Engineer: The target is a YqcC family protein from Marinomonas: METYHKLADLLLELETVLRKMDLWEMEVPTKEDLLSQEPFCIDTLSFLQWLKFILLPNFKMMIEQSVPLPTQCNISPMAEEYFTGETWKHRQVNSIIQSIKDIDELLSSTDNV

The starting antibody Fv, with its heavy chain (HC) and light chain (LC) each numbered sequentially, is: VH: QVQLVQSGAEVKKPGSSVKVSCKASGGKFLFYGLSWVRQAPGQGLEWMGWIGNKYIKANYAQKFQGRVIITADESSNTAYMELNSLKSEDTAVYYCAKIRFHNFLDNIMGVNTFEDIWGQGTMVTVSS VL: DIVLTQTPLSLPVSLGDQASISCRSSQSLLSSNGNDYLHWYLQKPGQSPKLLIYKGSNRFSGVPDRFSGSGSGTDFTLKISRVEAEDLGVYFCSQDSHRSPQTFGAGTKLELK

Backbone model:
Amino acid sequence: METYHKLADLLLELETVLRKMDLWEMEVPTKEDLLSQEPFCIDTLSFLQWLKFILLPNFKMMIEQSVPLPTQCNISPMAEEYFTGETWKHRQVNSIIQSIKDIDELLSSTDNV
Amino acid sequence: QVQLVQSGAEVKKPGSSVKVSCKASGGKFLFYGLSWVRQAPGQGLEWMGWIGNKYIKANYAQKFQGRVIITADESSNTAYMELNSLKSEDTAVYYCAKIRFHNFLDNIMGVNTFEDIWGQGTMVTVSS
Amino acid sequence: DIVLTQTPLSLPVSLGDQASISCRSSQSLLSSNGNDYLHWYLQKPGQSPKLLIYKGSNRFSGVPDRFSGSGSGTDFTLKISRVEAEDLGVYFCSQDSHRSPQTFGAGTKLELK
């Protein structure tokens, strides 16, 4: 219960950061793009698309359905790799990366209770 | 390990409908999708459609659009395929199978799995 | 839709023979990430299909090493180095590129002479 509330808050924080940085509006993926079998849908989605159309909906659904949450979460290495690109060198992306690290830490520090 | 168990064989009259169930155990199907494939006697496999999670609605092969309804009951972890206006050429074994789109939990947990999960098949015979 | 053409449709063999089955796709199955979304299945009488090879050449868990897959793009081959009795049945190629509906080859029946 408490972990679900904390996760919900962190998901809202991630969405809020993306909106404040004007990164929330993006091209909507096709249905087929969302069905990629590759890690992070790397062949069909940008990492930002993966956050908006895969990560957020899936965690929200897990909270709504009270499904056991994973006890290992390791999204931040992908976030760090994505945001080291030339496109981002002059932007303050640390808040996005930190929001994702907070999710990783919450889930990875939680025992099954 | 996800396991898929389908409902039993059925014998139907032309013009009627059939509804085949596919119950998943060992994991919630809302983190993966279920595909429906049929095989007429002595014939190859034919994709009918699939259903994804809450945010990815059912999709149907053009051949079956308007006759097939694929639904899911999340509380019972069961998907259903309903085929209407049955004809003798609809006589086939109907399979549900886990589809391989993104594996959200594997990404989150930093693991990489590859699975091949099919139901046992449901024979539907349409005869007058 | 992507059409998969298998040859031969029937392949009579003796136990211990090498067998080779071809699958040709009407469109390239090679993605920009270097993966081919072409898979091989064996269906024994009265059973559901079982995966043998995924993504062109990767042997699925528990599949004997006498099975190998090769090819890329539009032309794919499944080879069995020494046919055993348990290998008899119908072999299907399948694609799930997720950019079109899943499709299957017509099948190749591997049977004793």
């Amino acid at each position: 219960m408490e972990t679900y509330h904390k996760l919900a808050d962190l998901l809202l924080e991630l969405e809020t950061v993306l909106r404040k940085m004007d990164l929330w509006e993006m091209e909507v993926p096709t249905k087929e793009d969302l069905l990629s079998q590759e890690p992070f849908c790397i062949d069909t989605l940008s990492f930002l698309q993966w956050l908006k159309f895969i990560l957020l909906p899936n965690f929200k659904m897990m909270i709504e359905q009270s499904v056991p949450l994973p006890t290992q979460c390791n999204i931040s290495p992908m976030a760090e790799e994505y945001f080291t690109g030339e496109t981002w060198k002059h932007r303050q992306v640390n808040s996005i990366i930190q929001s994702i690290k907070d999710i990783d830490e919450l889930l990875s520090s939680t025992d099954n209770v | 390990q996800v396991q898929l168990v389908q409902s039993g064989a059925e014998v139907k009259k032309p013009g009627s409908s059939v509804k085949v169930s596919c119950k998943a155990s060992g994991g919630k199907f809302l983190f993966y999708g279920l595909s429906w494939v049929r095989q007429a006697p002595g014939q190859g496999l034919e994709w009918m459609g699939w259903i994804g999670n809450k945010y990815i609605k059912a999709n149907y092969a053009q051949k079956f659009q308007g006759r097939v309804i694929i639904t899911a009951d999340e509380s019972s972890n069961t998907a259903y395929m309903e085929l209407n206006s049955l004809k003798s050429e609809d006589t086939a074994v109907y399979y549900c199978a886990k589809i391989r789109f993104h594996n959200f939990l594997d990404n989150i947990m930093g693991v990489n799995t590859f699975e091949d999960i099919w139901g046992q098949g449901t024979m539907v015979t349409v005869s007058s | 839709d992507i059409v998969l053409t298998q040859t031969p449709l029937s392949l009579p063999v003796s136990l211990g023979d090498q067998a080779s089955i071809s699958c040709r796709s009407s469109q390239s199955l090679l993605s920009s990430n270097g993966n081919d979304y072409l898979h091989w299945y064996l269906q024994k009488p009265g059973q559901s299909p079982k995966l043998l090879i995924y993504k062109g050449s990767n042997r699925f868990s528990g599949v004997p090493d006498r099975f190998s897959g090769s090819g890329s793009g539009t032309d794919f081959t499944l080879k069995i180095s020494r046919v055993e009795a348990e290998d008899l049945g119908v072999y299907f190629c399948s694609q799930d590129s997720h950019r079109s509906p899943q499709t299957f080859g017509a099948g190749t029946k591997l049977e004793l002479k």

Analyst: All structures and binding effects here are computed, not measured.

Engineer: What happens with HC I108N and LC D96S?

Analyst: HC I108, in CDR-H3, sits against target W50, F59, C73 and I75, and its backbone hydrogen-bonds to that of target N74. LC D96 has no stable contact. Computed binding goes down, and the model cannot place the mutant reliably. A polar asparagine probably suits that hydrophobic pocket poorly, though the LC change may contribute.

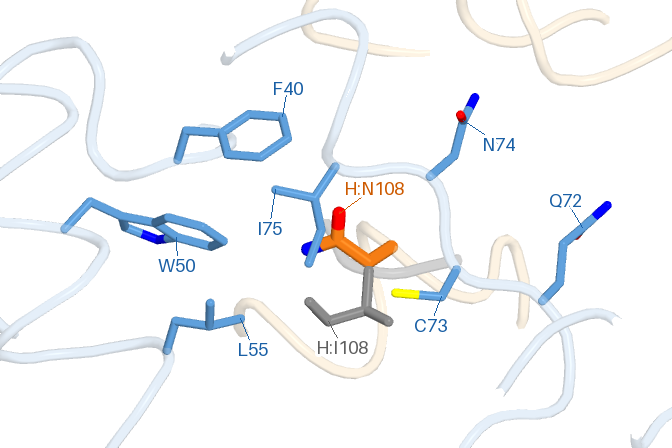
HC I108N is shown near target W50, C73 and I75, with the old side chain gray, the new one orange and target residues blue. Only one of the repeated predictions is pictured each time, with dashes for its possible hydrogen bonds; the description keeps to bonds found in a majority of the models.

Engineer: And HC W50D with HC N107W?

Analyst: HC W50 has no regular partner on the target, while HC N107 touches target P39 and F40 and hydrogen-bonds to the latter's backbone. The predicted effect is negative, with no dependable structure. Tryptophan may be too bulky there, or losing HC W50 may unsettle the antibody's own packing.

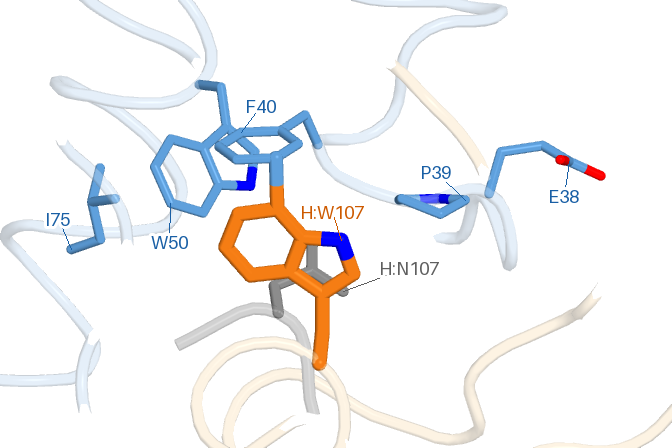
HC N107W is shown with target E38, P39 and F40.

Engineer: What about HC N103R plus LC H98L?

Analyst: Neither original residue consistently reaches the target. The mutant is more likely to bind, by the model, and replaces the starting design as the reference. In a shifted pose, HC R103 hydrogen-bonds to target Q37, while LC L98 meets target L35 and Q37, with a backbone hydrogen bond to the latter. LC S32 also bonds to target E38. These additions seem to outweigh contacts lost at HC R100 and HC N107.

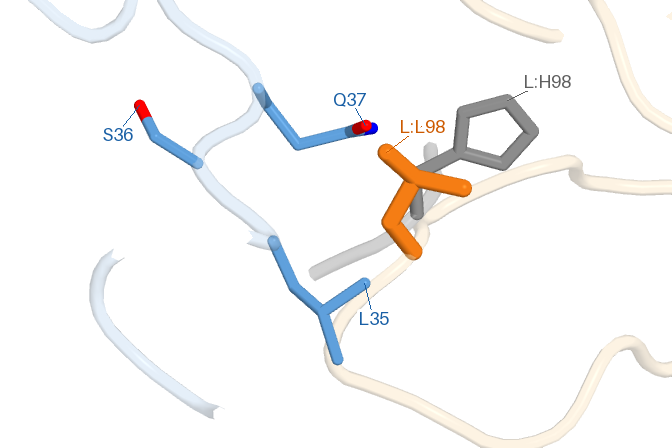
LC H98L is shown by target L35, S36 and Q37, with the old binder laid onto the new pose.

Engineer: How do HC M109Q and LC L98V fare?

Analyst: HC M109 rests on target P70, and LC L98 has the contacts just described. This is a predicted loss. The glutamine touches target P70 and Q72, and the valine still reaches target L35 and Q37 but lacks the backbone hydrogen bond, which may be the cost.

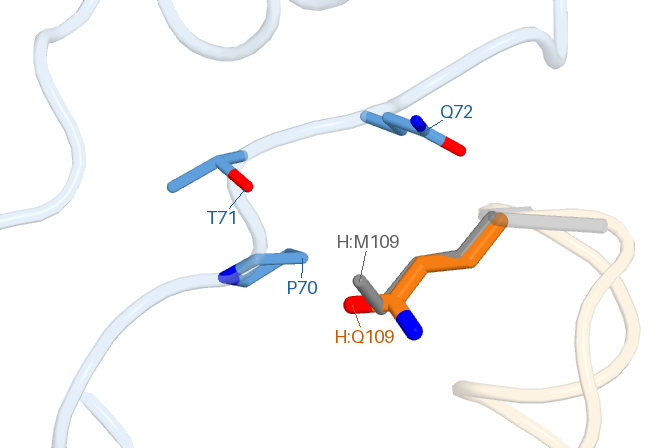
HC M109Q is shown beside target P70, T71 and Q72.

Engineer: Suppose HC M109Q comes with HC K28T.

Analyst: HC K28 lies against target Q65, and HC M109 against target P70. Computed binding goes up, making this the reference. Both new residues keep those partners, so the contacts do not explain the gain. The glutamine is evidently acceptable here, which casts suspicion on LC L98V in the previous mutant.

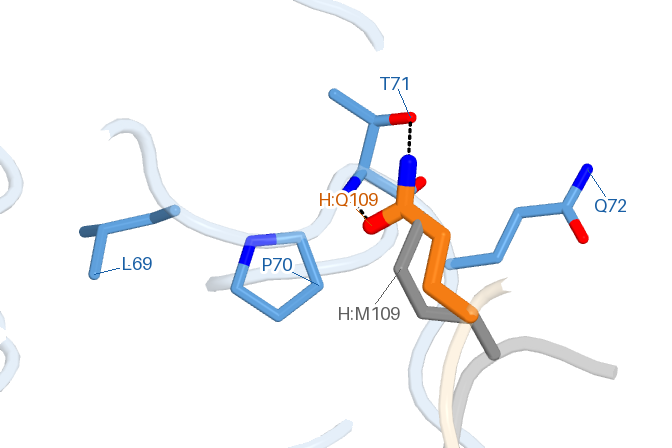
HC M109Q is shown with target L69, P70, T71 and Q72.

Engineer: What do HC K54L and LC S31N do?

Analyst: HC K54 has no lasting contact, and LC S31 only grazes target Q37. The pair is predicted to be beneficial and is carried forward. HC L54 settles on target P57 and M61, and LC N31 hydrogen-bonds to the backbone of target Q37. HC Y55 moves from target P57 to L34 and the F53 backbone, while LC S97 and LC L98 give up contacts with target Q37. Leucine plausibly suits that nonpolar helix surface better than lysine, but either change could be responsible.

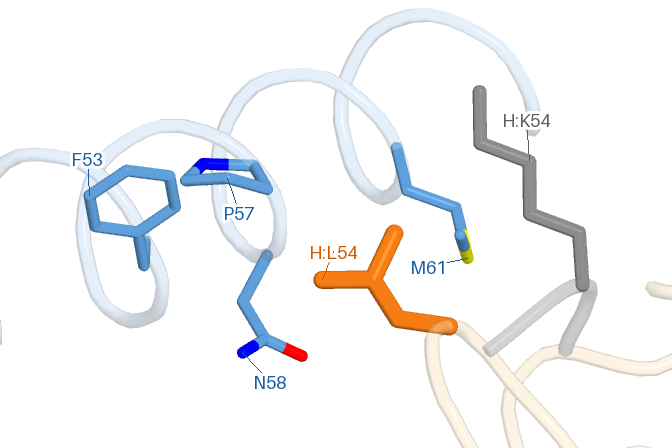
HC K54L is shown near target P57, N58 and M61, with the old binder laid onto the new pose.

Engineer: And HC T113L with LC R99L?

Analyst: HC T113 makes no consistent contact, and LC R99 leans on target Q37. The predicted effect is positive, so both changes enter the reference. HC L113 reaches target P68, LC L99 covers target L35 as well as Q37, and HC R100 gains a hydrogen bond to target Q37. Both leucines probably bury more nonpolar surface.

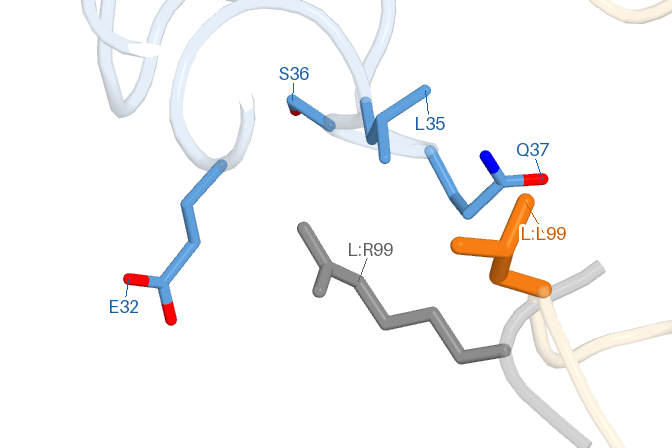
LC R99L is shown with target L35, S36 and Q37.

Engineer: What follows from HC Y55D and LC L98Y?

Analyst: HC Y55 lies against target L34 and F53 and hydrogen-bonds to the latter's backbone, whereas LC L98 now just brushes target Q37. Computed binding goes down sharply. The aspartate hardly reaches target K31. Although LC Y98 engages target Q37, HC R100 and HC R103 lose their hydrogen bonds to it, and HC L54 leaves target P57. Removing the aromatic anchor is a likely cause, though the new tyrosine may also displace its neighbors.

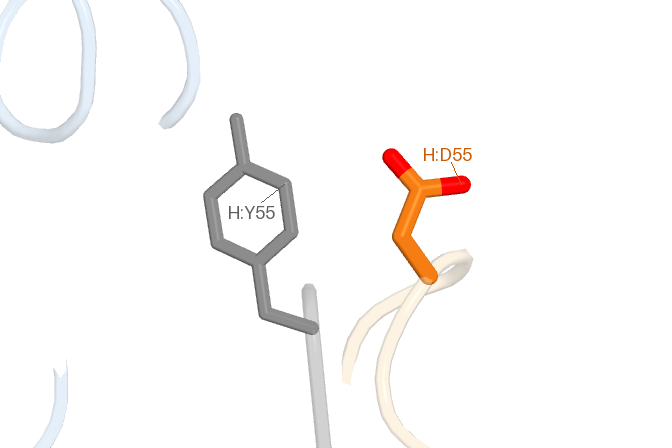
HC Y55D is shown with the old binder laid onto the new pose and no target residue close enough to draw.

Engineer: How about HC L105R and LC N33S?

Analyst: HC L105 nestles against target M62 and P70, and LC N33 skims target P39. The mutant is far less likely to bind, by the model, and has no trustworthy pose. Putting a charge on that hydrophobic patch is the likelier problem.

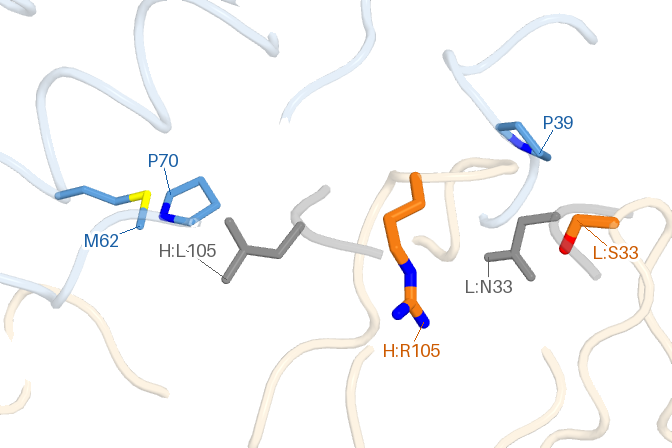
HC L105R and LC N33S are shown near target P39, M62 and P70, with the mutant laid onto the earlier pose.

Engineer: What about HC F31D with HC I56L?

Analyst: HC F31 covers target M61, M62 and V67, and HC I56 touches target L35. There is a large predicted loss, and the binding geometry is uncertain. Aspartate is costly to strip of water and probably cannot replace a ring among those nonpolar side chains, though the subtler leucine change may matter too.

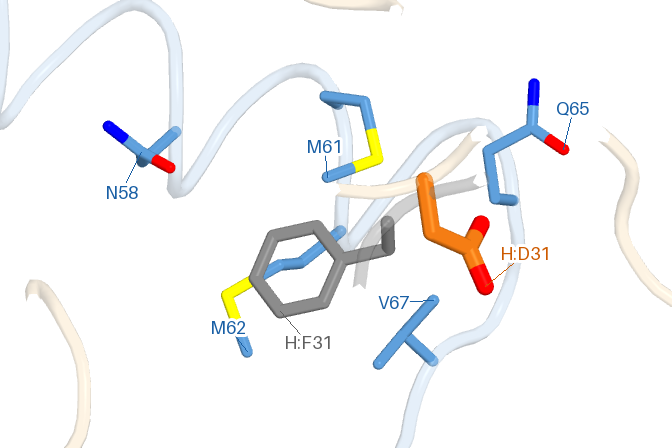
HC F31D is shown with target M61, M62 and V67.

Engineer: And HC F31I together with HC V111T?

Analyst: HC F31 starts on the same patch, while HC V111 is at the fringe of target P70, T71 and Q72. The combination is predicted to be strongly deleterious. Isoleucine keeps target M61 and M62 but misses V67. Threonine hydrogen-bonds to target T71, and HC R100 loses its bond to target Q37. The patch may need the breadth of a ring as well as hydrophobicity.

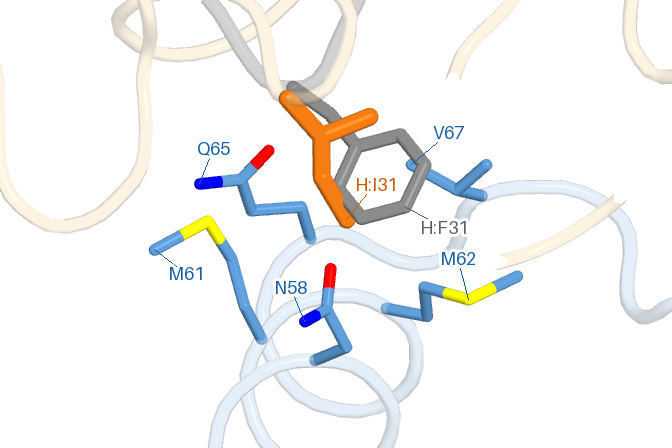
HC F31I is shown beside target M61, M62 and V67.

Engineer: What is the effect of HC I108V and HC G110P?

Analyst: HC I108 occupies the pocket of target W50, F59, C73 and I75, and the backbones of HC I108 and HC G110 pair with target N74 and Q72, respectively. Computed binding drops steeply, and no convincing complex emerges. Valine may underfill the pocket, while proline, rigid and lacking an amide hydrogen, could break the backbone pairing.

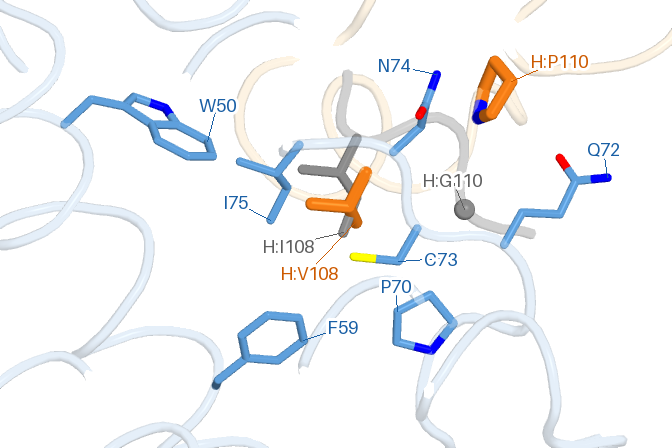
HC I108V and HC G110P are shown with target W50, F59, Q72 and N74.

Engineer: How do HC F29W and LC L99I compare with the reference?

Analyst: HC F29 scarcely meets target Q65, and LC L99 contacts target L35 and Q37. The pair is predicted to be about neutral, so the reference stands. Tryptophan finds no stable partner and isoleucine keeps both of leucine's. Elsewhere, a new contact between HC F31 and target N58 may offset those lost at HC T28 and HC G110.

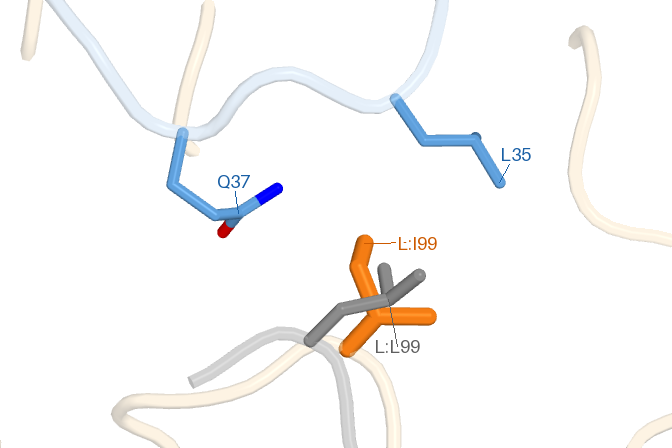
LC L99I is shown by target L35 and Q37.

Engineer: Suppose HC F31I is paired with HC N53S.

Analyst: HC F31 spans target M61, M62 and V67, and HC N53 also touches target M61. The predicted effect is strongly negative. Isoleucine keeps all those partners this time, but serine barely reaches target M61, and HC T28 and HC G110 lose contacts. Every mutant replacing HC F31 fares badly, suggesting the ring matters, though none changes it alone.

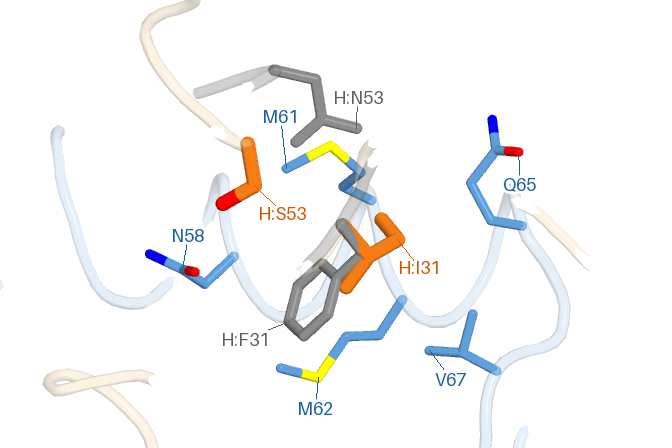
HC F31I and HC N53S are shown near target M61, M62 and V67.

Engineer: And HC I56K with LC L99V?

Analyst: HC I56 and LC L99 both press on target L35, and the latter also on target Q37. By the model, this mutant is much less likely to bind. Lysine makes no steady contact, valine retains only target L35, and HC F31 comes away from target M61 and M62. Looser packing around target L35 may disturb the wider interface.

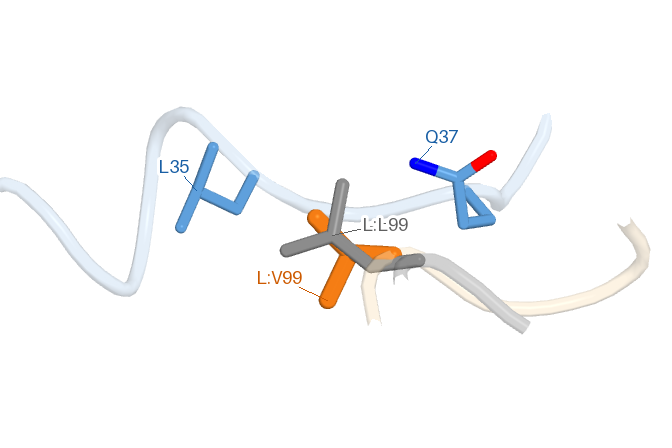
LC L99V is shown with target L35 and Q37.

Engineer: Which design is best overall?

Analyst: The standing reference, with HC K28T, K54L, N103R, M109Q and T113L, plus LC S31N, H98L and R99L. It shows a large predicted gain over the start, and its interface is modelled with confidence. Its sequence is: VH: QVQLVQSGAEVKKPGSSVKVSCKASGGTFLFYGLSWVRQAPGQGLEWMGWIGNLYIKANYAQKFQGRVIITADESSNTAYMELNSLKSEDTAVYYCAKIRFHRFLDNIQGVNLFEDIWGQGTMVTVSS VL: DIVLTQTPLSLPVSLGDQASISCRSSQSLLNSNGNDYLHWYLQKPGQSPKLLIYKGSNRFSGVPDRFSGSGSGTDFTLKISRVEAEDLGVYFCSQDSLLSPQTFGAGTKLELK

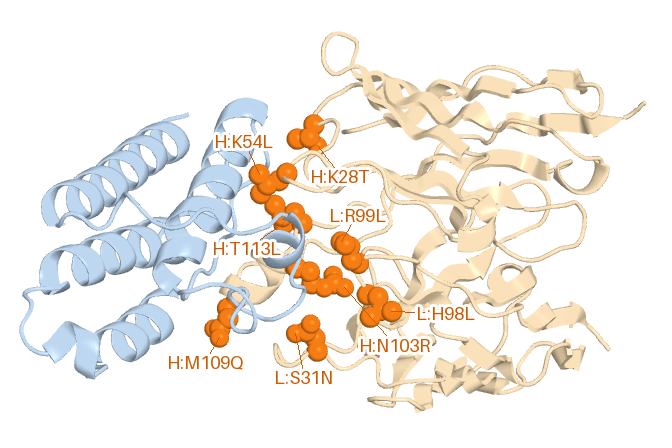
The whole final complex is shown with the target pale blue, the binder pale orange and side chains that differ from the start as orange spheres.

Engineer: What does this target want from a binder?

Analyst: The changes come in pairs, so individual roles are inferred. The predictions favor a hydrophobic CDR-H3 core: HC F104 and HC I108 against target W50 and F59, HC L105 against target M62 and P70, and a backbone free to pair with target Q72 and N74.

Around that core, they favor aromatic rings at HC 31 and HC 55, and sizeable aliphatic side chains at HC 54 by target P57, HC 113 by target P68, and HC 56 and LC 99 by target L35. The target's Q37 and E38 loop suits hydrogen-bonding partners such as HC R100, HC R103, LC N31 and LC S32.

They disfavor charged or polar replacements at the hydrophobic anchors, smaller side chains there, tryptophan at HC 107 and proline at HC 110.